Scientist: Which surface does this minibinder cover on its target, the bacteriophytochrome heme oxygenase BphO from Nonlabens? These are the two chains I have.

Target (possibly one domain of the protein): MILINNLRSRTKELHEKLDKAPHSIAIFNQNISKEYFLEILMLNYKAYLPIEKSLSMERQPISRWIEHDYFELTQRDIHLPNIESISFTPLEMIGALYVVEGSLLGGAVIGKQLSENKNLDYNINSMQFYTSSNEERRARWKATLKLLKEDYTTSEMDEIVVGAIKTFNHFINIMT
Starting binder: MSSAIEYIAGAGWSIADRFSKLDDEDEDKYLDQFFDLVESGLDNEEFVSRLVALLKEVEEVSQS

A model of the two together, with the target as the first chain:
């Protein structure tokens, strides 16, 4: 619980800044064209891929869902040339995981909103980025919370928070 | 409606954080309720209304 309190308090402003990203607001206020949805996929791919390449994830990367959706809509592979991964220590990886896995519930809300929109010019139900398994999203966030509730020293917690801040700053630089 | 939409948009990345301060029993209970709403057949207006209410209740429980 102490680490979770540190993460929440020390990343609060970064959370708020990211939540105001233009595409997040647009999804709730307008029909998202296929072309705009592809732009959203590319922005998120630039955000998730470099982080996830540096994480030792046992679960399917969120960037793989984006790859699926891009191919489904365009019949072409999504691709970023010359990608530099973001370097993390093992403890910083826990902070990065908090950010990546912490996006899963918000993604499900967006998926629900898009699934109820009858005016989309593409099949949202065949997409994965926002609409993949909710059972998996629930399980992944619970597993992440269990990891964050372990005992850490003050020094370890500071290093974990650095990892979260690095990840949020990367997302903010791409999304805003 | 606009206020509810702004509340949810402003809580987007932080939605998961709302559940992080719950004890294990409440965590399971409220995550189940969250995903029941997401999987519901509710139209977006009713979904948003119920989601805002759920998130406010989670915040109240996590502070007590």
């Amino acid at each position: 619980m102490i680490l979770i309190n540190n993460l929440r308090s020390r990343t609060k402003e970064l959370h708020e800044k990211l939540d105001k990203a233009p595409h997040s607001i647009a999804i709730f206020n307008q029909n998202i064209s296929k072309e705009y949805f592809l732009e959203i996929l590319m922005l998120n791919y630039k955000a998730y891929l470099p982080i996830e390449k540096s994480l030792s994830m046992e679960r399917q990367p969120i960037s793989r869902w984006i790859e699926h959706d891009y191919f489904e809509l365009t019949q072409r592979d999504i691709h970023l040339p010359n990608i530099e991964s973001i370097s993390f220590t093992p403890l910083e990886m826990i902070g990065a995981l908090y950010v990546v896995e912490g996006s899963l519930l918000g993604g499900a809300v967006i998926g629900k909103q898009l699934s109820e929109n009858k005016n989309l010019d593409y099949n949202i139900n065949s997409m994965q980025f926002y609409t993949s398994s909710n059972e998996e999203r629930r399980a992944r966030w619970k597993a992440t919370l269990k990891l964050l509730k372990e005992d850490y020293t003050t020094s370890e917690m500071d290093e974990i928070v650095v990892g979260a801040i690095k990840t949020f700053n990367h997302f903010i630089n791409i999304m805003t | 409606m606009s206020s509810a939409i702004e509340y949810i948009a402003g809580a987007g990345w932080s939605i998961a954080d709302r559940f992080s301060k719950l004890d294990d029993e409440d965590e399971d209970k409220y995550l189940d309720q969250f995903f029941d709403l997401v999987e519901s057949g509710l139209d977006n207006e009713e979904f948003v209304s119920r989601l805002v209410a759920l998130l406010k209740e989670v915040e109240e429980v996590s502070q007590s």

Colleague: A mostly helical face, where greasy and aromatic side chains lie among arginines and lysines. The binder covers it with three helices: helix 1 lies along the greasy part, helix 2 brings a run of acidic residues to the basic part, and helix 3 adds a few contacts at the edge. The structures and binding effects we discuss are all computed; they are plausible, but nobody has measured them.

Scientist: The starting design is the first baseline, then. Take A9V/F34Q, with position 9 on helix 1 and 34 on helix 2. What is the binding consequence?

Colleague: Decline, and a large one is predicted. In the baseline, the binder's A9 rests on the target's F28, and its F34 sits against L105 and V109. V9 only grazes D19 and I25, and Q34 touches its old partners lightly. A polar glutamine probably suits that greasy spot poorly, but the pair doesn't show which substitution costs more. The baseline stays.

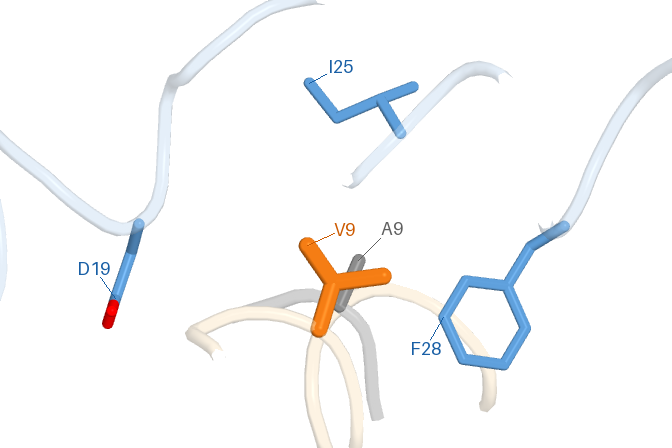
Close-up of A9V, with the old side chain in gray, the new one in orange and the target's D19, I25 and F28 in blue. Throughout, dashed lines are the polar contacts of just the one model drawn; the text goes by what most predictions agree on, which may be fewer bonds.

Scientist: A9L/E27G puts a larger residue at 9 and removes the side chain at 27, on helix 2. Has binding improved over the baseline?

Colleague: No, the predicted binding has declined. L9 gains contact, reaching the target's S24 and I25 as well as F28. E27 had touched L145 and formed a salt bridge with K149, and G27 does neither. Having no side chain to offer at 27 may be the cost, though the larger residue at 9 could share the blame. The baseline is unchanged.

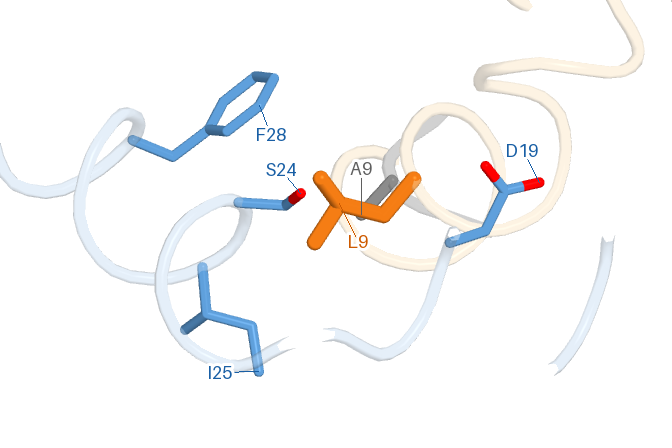
Close-up of A9L beside the target's S24, I25 and F28.

Scientist: What is predicted for complex formation with L37F/E59D, one substitution late in helix 2 and one in helix 3?

Colleague: It should be unaffected. The binder's L37 only brushes the target's K112, and F37 does the same. Residue 59 has no steady contact in either form. Substitutions this far from the target probably have little to act on. The candidate isn't carried forward.

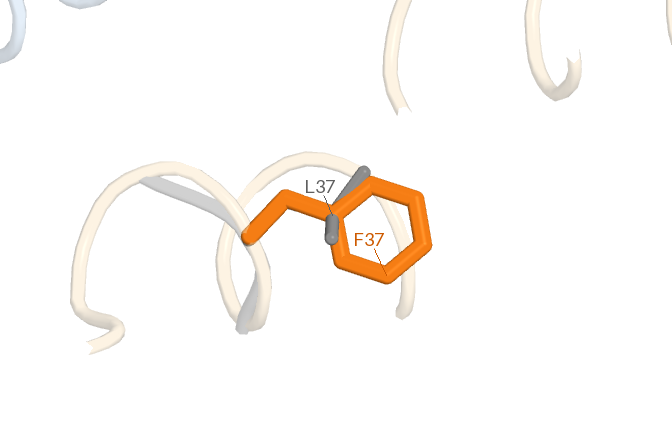
Close-up of L37F, with no target residue near enough to be drawn.

Scientist: Does E39K, near the end of helix 2, leave the affinity intact?

Colleague: Yes, affinity is predicted to be about the same. E39 rests against the target's N134, and K39 touches it only loosely. N134 carries no charge, which may be why reversing the charge here matters so little. The baseline stays.

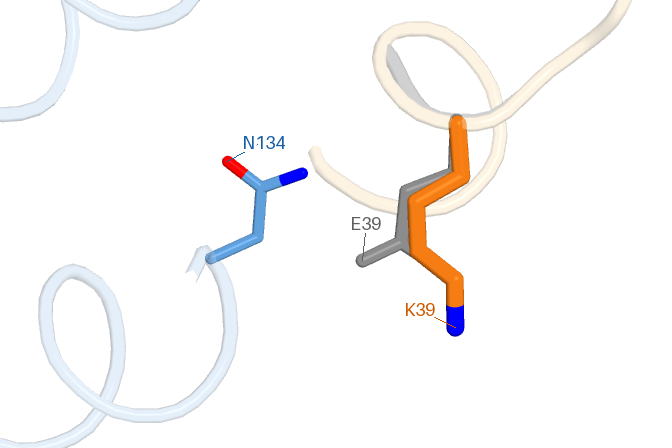
Close-up of E39K next to the target's N134.

Scientist: E27R/F34Y returns to two helix 2 positions. Does it strengthen, weaken or preserve binding?

Colleague: It weakens binding, by a wide margin in this estimate. Y34 looks good on paper: it keeps L105 and V109, and its side chain hydrogen-bonds to the backbone of L105. R27 still touches L145, but it replaces a salt bridge to the target's K149 with a second positive charge. That repulsion is the likelier culprit, though the pair can't prove it. The baseline stands.

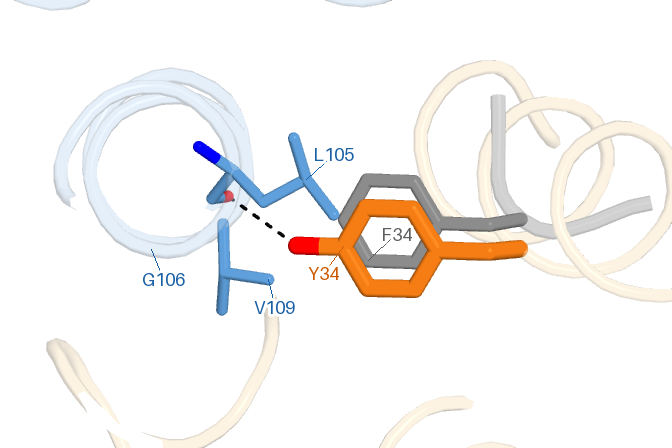
Close-up of F34Y with the target's L105, G106 and V109.

Scientist: How does F35Q, also on helix 2, compare with the baseline in affinity?

Colleague: It is predicted to match it closely. F35 lies across the target's L105, N134, R137 and R138, while Q35 keeps only N134. The contacts don't explain why losing so much costs so little. Glutamine's polarity may at least suit N134. The baseline is kept.

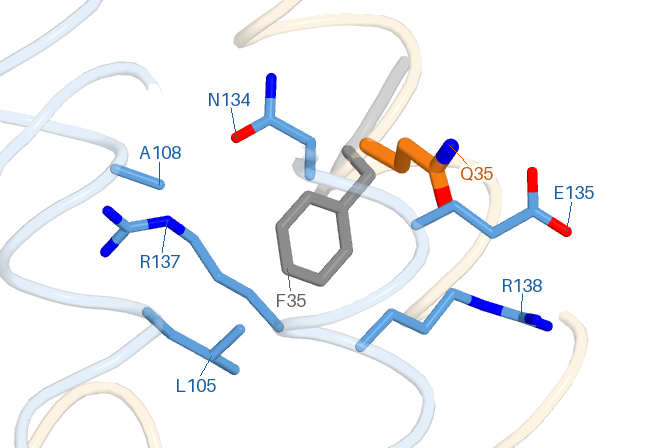
Close-up of F35Q among the target's L105, N134, R137 and R138.

Scientist: Next is S20I/E27D, at the end of helix 1 and on helix 2. The consequence?

Colleague: None, or close to it, by prediction. S20 touches only the target's I4, whereas I20 reaches I4, R8, Y98, W141 and L145. D27 gives up L145 and K149 and pairs with K142 instead. The binder also shifts in place, and the backbone hydrogen bonds from W13 to D19 and from A16 to W141 are lost. Gains and losses may simply cancel. The baseline remains.

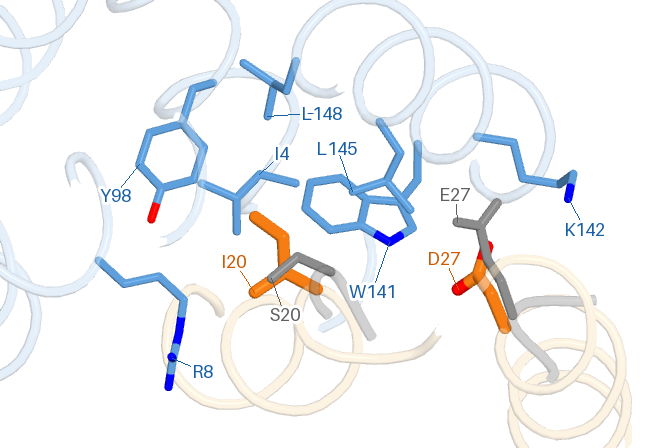
Close-up of S20I and E27D with the target's I4, R8, W141, K142 and L145.

Scientist: With G12Q/E27M, has binding to the target improved?

Colleague: No, it is predicted to be on a par. G12 makes a backbone hydrogen bond to the target's D19. Q12 loses that bond but lies against G106 and I110. M27 keeps L145 but, being uncharged, can't pair with K149. Again the exchange looks roughly even, and the baseline stays.

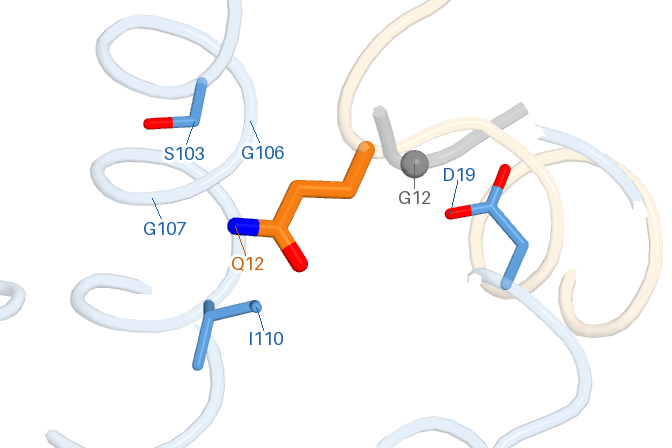
Close-up of G12Q with the target's D19, G106 and I110.

Scientist: What about complex formation with I5K/A11M, both on helix 1?

Colleague: It is predicted to be favoured, so this candidate becomes the new baseline. The new side chains don't explain it: I5 had rested on the target's F28, K5 touches F28 and Q113 only lightly, and residue 11 stays at the margin of D19. The gains are elsewhere. S14 now hydrogen-bonds to D19, I15 reaches V109, D17 makes a backbone hydrogen bond to R8, and the binder's K21 no longer crowds R8 with like charge. Neither substitution can be credited alone.

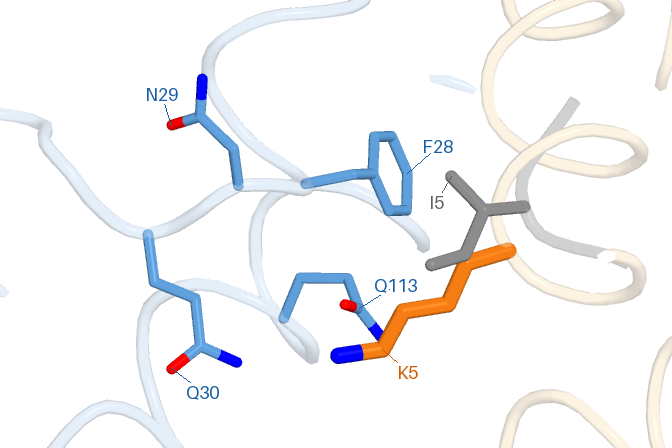
Close-up of I5K near the target's F28 and Q113.

Scientist: On that new baseline, does A16Y/E39K leave affinity intact?

Colleague: No, affinity is predicted to drop sharply. A16 fits beside the target's G102, L105 and W141 and makes a backbone hydrogen bond to W141. Y16 touches Y98, G102 and W141 but loses L105 and that bond. E39K alone was neutral on the earlier baseline, so suspicion falls on tyrosine, which is probably too large here. The baseline stays.

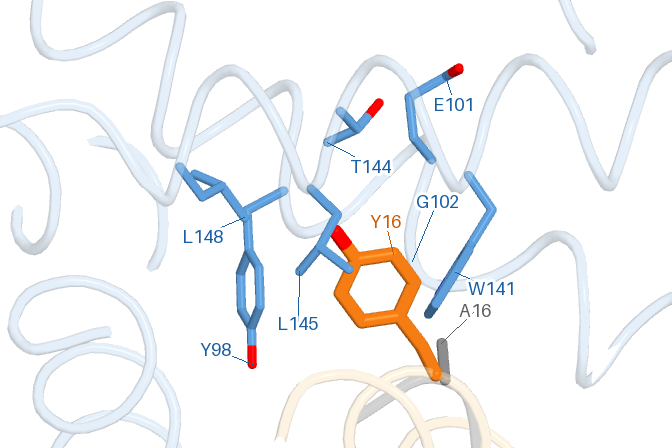
Close-up of A16Y with the target's Y98, G102 and W141.

Scientist: A9I/S40W enlarges position 9 again, along with a loop residue. Does it strengthen, weaken or preserve binding?

Colleague: It weakens it, by this estimate. The direct contacts don't show why: I9 still rests on the target's F28, and residue 40 keeps its backbone hydrogen bond to K112. Around them, the binder's M1 loses F28, I15 loses V109, and W13 loses a backbone hydrogen bond to H15. The added bulk may disturb these neighbours, but which substitution does so is unclear. The baseline holds.

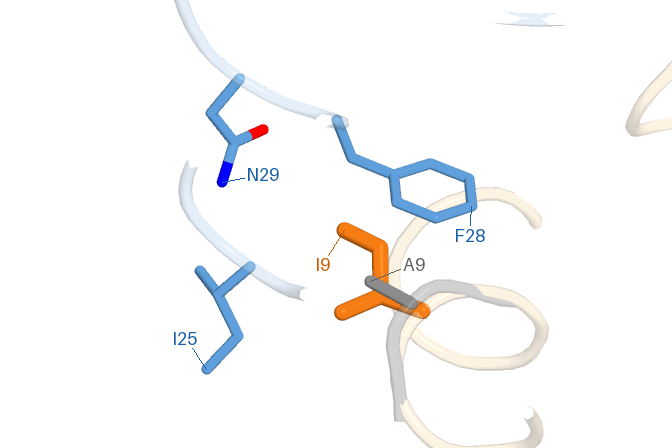
Close-up of A9I with the target's I25, F28 and N29.

Scientist: How does L31M/E39D, both on helix 2, compare in affinity?

Colleague: It matches the baseline closely in the predictions. L31 leans on the target's K142, and M31 moves to R138 and W141. D39 replaces E39's looser contact with N134 by a hydrogen bond. Both swaps keep the general character, greasy for greasy and acid for acid, which may be why little changes. It isn't adopted.

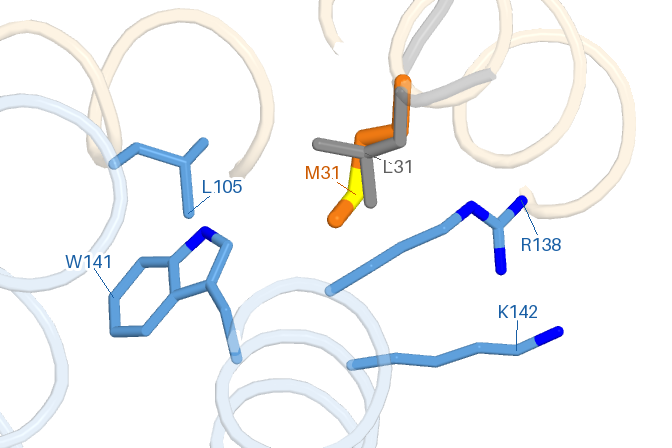
Close-up of L31M with the target's R138, W141 and K142.

Scientist: L37F comes back, now with S40N in the loop. One word?

Colleague: None; no real change is predicted. F37 still only brushes the target's K112. The hydrogen bond from residue 40 to K112 comes from the binder's backbone, so a new side chain can leave it in place, and here it does. Nearby, N44 swaps its contacts with Q113 for hydrogen bonds to E116. The baseline is unchanged.

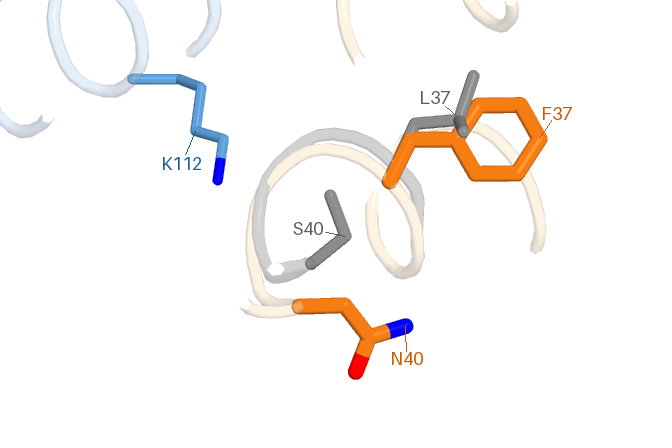
Close-up of L37F and S40N beside the target's K112.

Scientist: K21P/V38I changes the loop after helix 1 and a position on helix 2. Has binding improved?

Colleague: Yes, it is predicted to improve, and this is the new baseline. P21 still rests on the target's R8, without lysine's positive charge. V38 touches A108; the larger I38 adds V109 and a backbone hydrogen bond to K112, though L42 gives up its own. More greasy surface probably suits A108 and V109, but the two substitutions were not separated.

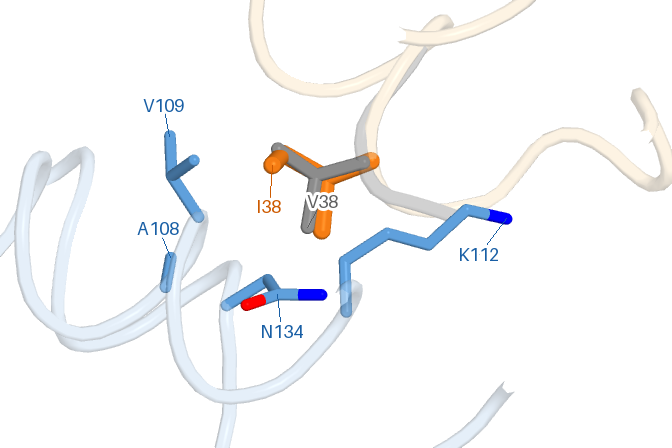
Close-up of V38I with the target's A108, V109 and K112.

Scientist: From there, what does L31I do to complex formation?

Colleague: It is predicted to leave it unaffected. L31 now touches the target's W141 and K142, and I31 keeps only K142. The binder's D32 gains a salt bridge to K142. Leucine and isoleucine are alike in size and greasiness, so a small effect is reasonable. The baseline stays.

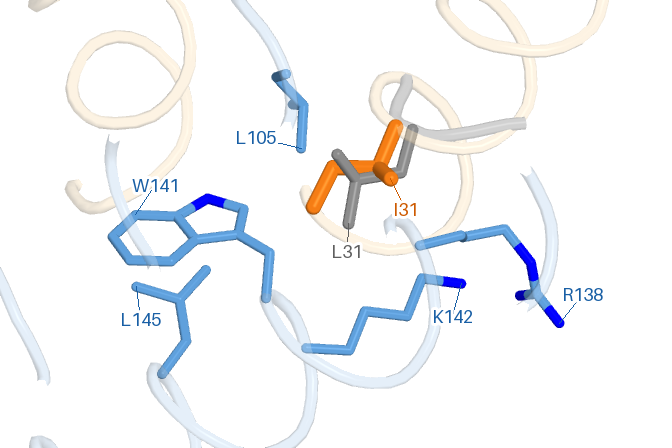
Close-up of L31I with the target's W141 and K142.

Scientist: A16G/S40A trims two side chains. Does affinity stay intact?

Colleague: Yes, by prediction it is about the same. G16 loses the side-chain contacts with the target's G102, L105 and W141 but keeps the backbone hydrogen bond to W141. A40 loses its backbone bond to K112, and L42 makes one instead. Those bonds may be what keeps the balance. The baseline is retained.

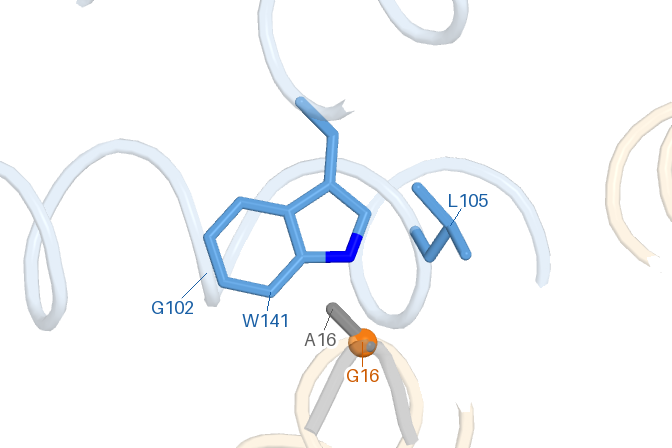
Close-up of A16G with the target's G102, L105 and W141.

Scientist: And L22P, in the loop between helices 1 and 2: stronger, weaker or preserved?

Colleague: Weaker, by this estimate. L22 makes a backbone hydrogen bond to the target's K149. P22 loses it and touches the target's M1 instead. Proline's backbone has less capacity for hydrogen bonding, which probably contributes. D17 also loses its salt bridge to R8. This substitution was tried alone, so the decline is its own, and the baseline stays.

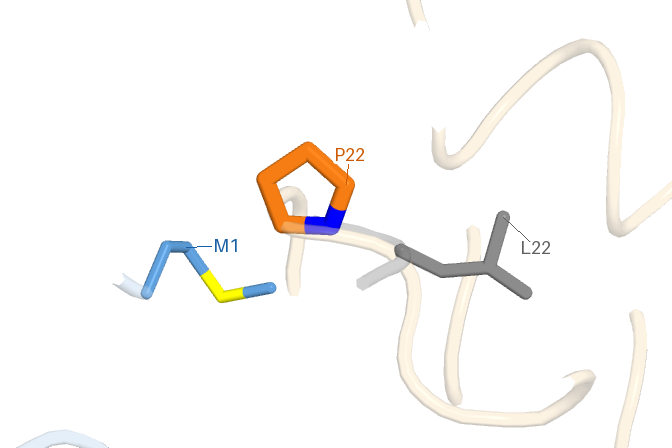
Close-up of L22P beside the target's M1.

Scientist: Position 12 again, this time with G12N alone. How does its affinity compare?

Colleague: It is predicted to outperform the baseline, and it replaces it. N12 keeps the backbone hydrogen bond to the target's D19 that Q12 lost. Its side chain adds a hydrogen bond to the backbone of G106 and contact with G106 and I110. A short polar side chain seems to suit this spot, and no second substitution clouds the result.

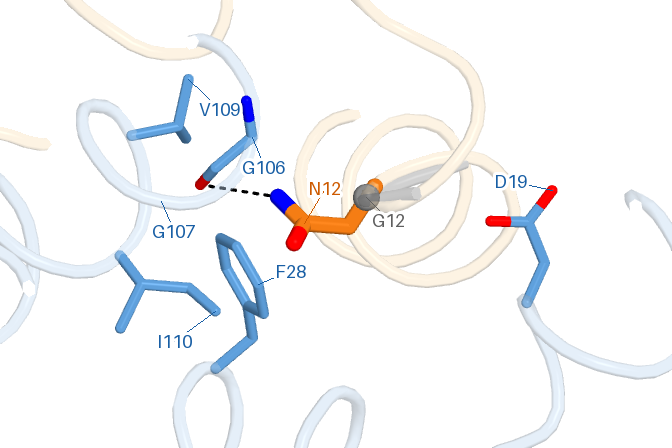
Close-up of G12N with the target's D19, G106 and I110.

Scientist: Last, S20L/D28W, on helices 1 and 2. One word?

Colleague: Decline, by prediction. L20 settles firmly on the target's I4, R8, W141 and L145, which S20 only skims. D28, however, had a salt bridge with K142, and W28 merely touches it. Losing a negative charge beside a lysine is a plausible cost, even though D32 picks up K142, but the pair leaves this open. The baseline stays.

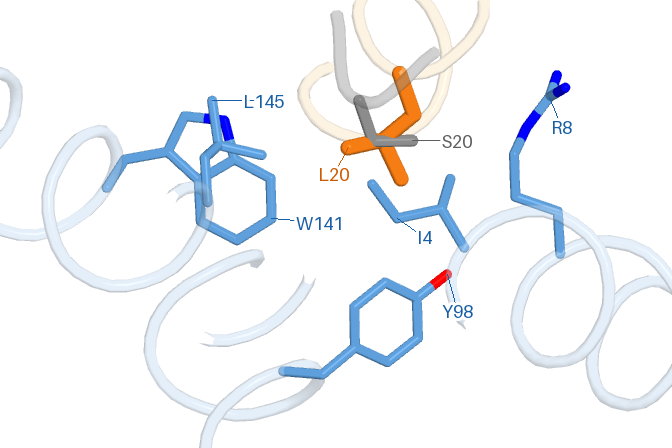
Close-up of S20L with the target's I4, R8, W141 and L145.

Scientist: So which design finishes best?

Colleague: The one carrying I5K, A11M, K21P, V38I and G12N. It is predicted to bind far better than the starting design, and its modelled interface is confident.

Final binder: MSSAKEYIAGMNWSIADRFSPLDDEDEDKYLDQFFDLIESGLDNEEFVSRLVALLKEVEEVSQS

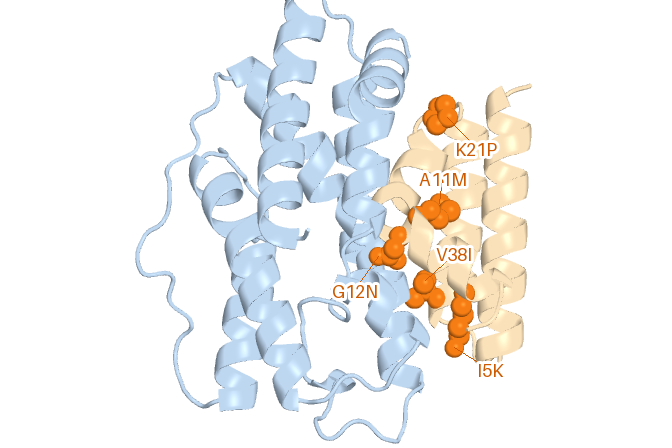
The whole final complex, with the target in pale blue, the binder in pale orange and the side chains that differ from the start as orange spheres.

Scientist: What does this target want from a binder?

Colleague: On helix 1, the predictions favor a small residue at 16, beside G102, L105 and W141: glycine was tolerated there in a pair, and tyrosine came with a steep loss. They favor alanine at 9, against F28, since valine, leucine and isoleucine all appeared in losing pairs, never alone. Position 12 is the clearest lesson: asparagine reaches the G106 backbone while the binder's own backbone holds D19. W13, set among L18, S103, F171 and M175, looks central but was never varied.

On helix 2, they favor greasy side chains facing L105, V109 and A108: phenylalanine at 34 and, with less certainty, isoleucine at 38. Acids at 24, 27, 28 and 32 face K149, K142 and R138. Position 27 tolerates aspartate or methionine in pairs, but arginine, which sets like charge against K149, is best avoided, and so probably is glycine. Keep proline out of position 22.

Positions 31, 35, 37 and 39 look forgiving. More contact alone is no guide: larger side chains at 9 and 20 often touched more of the target without any predicted gain.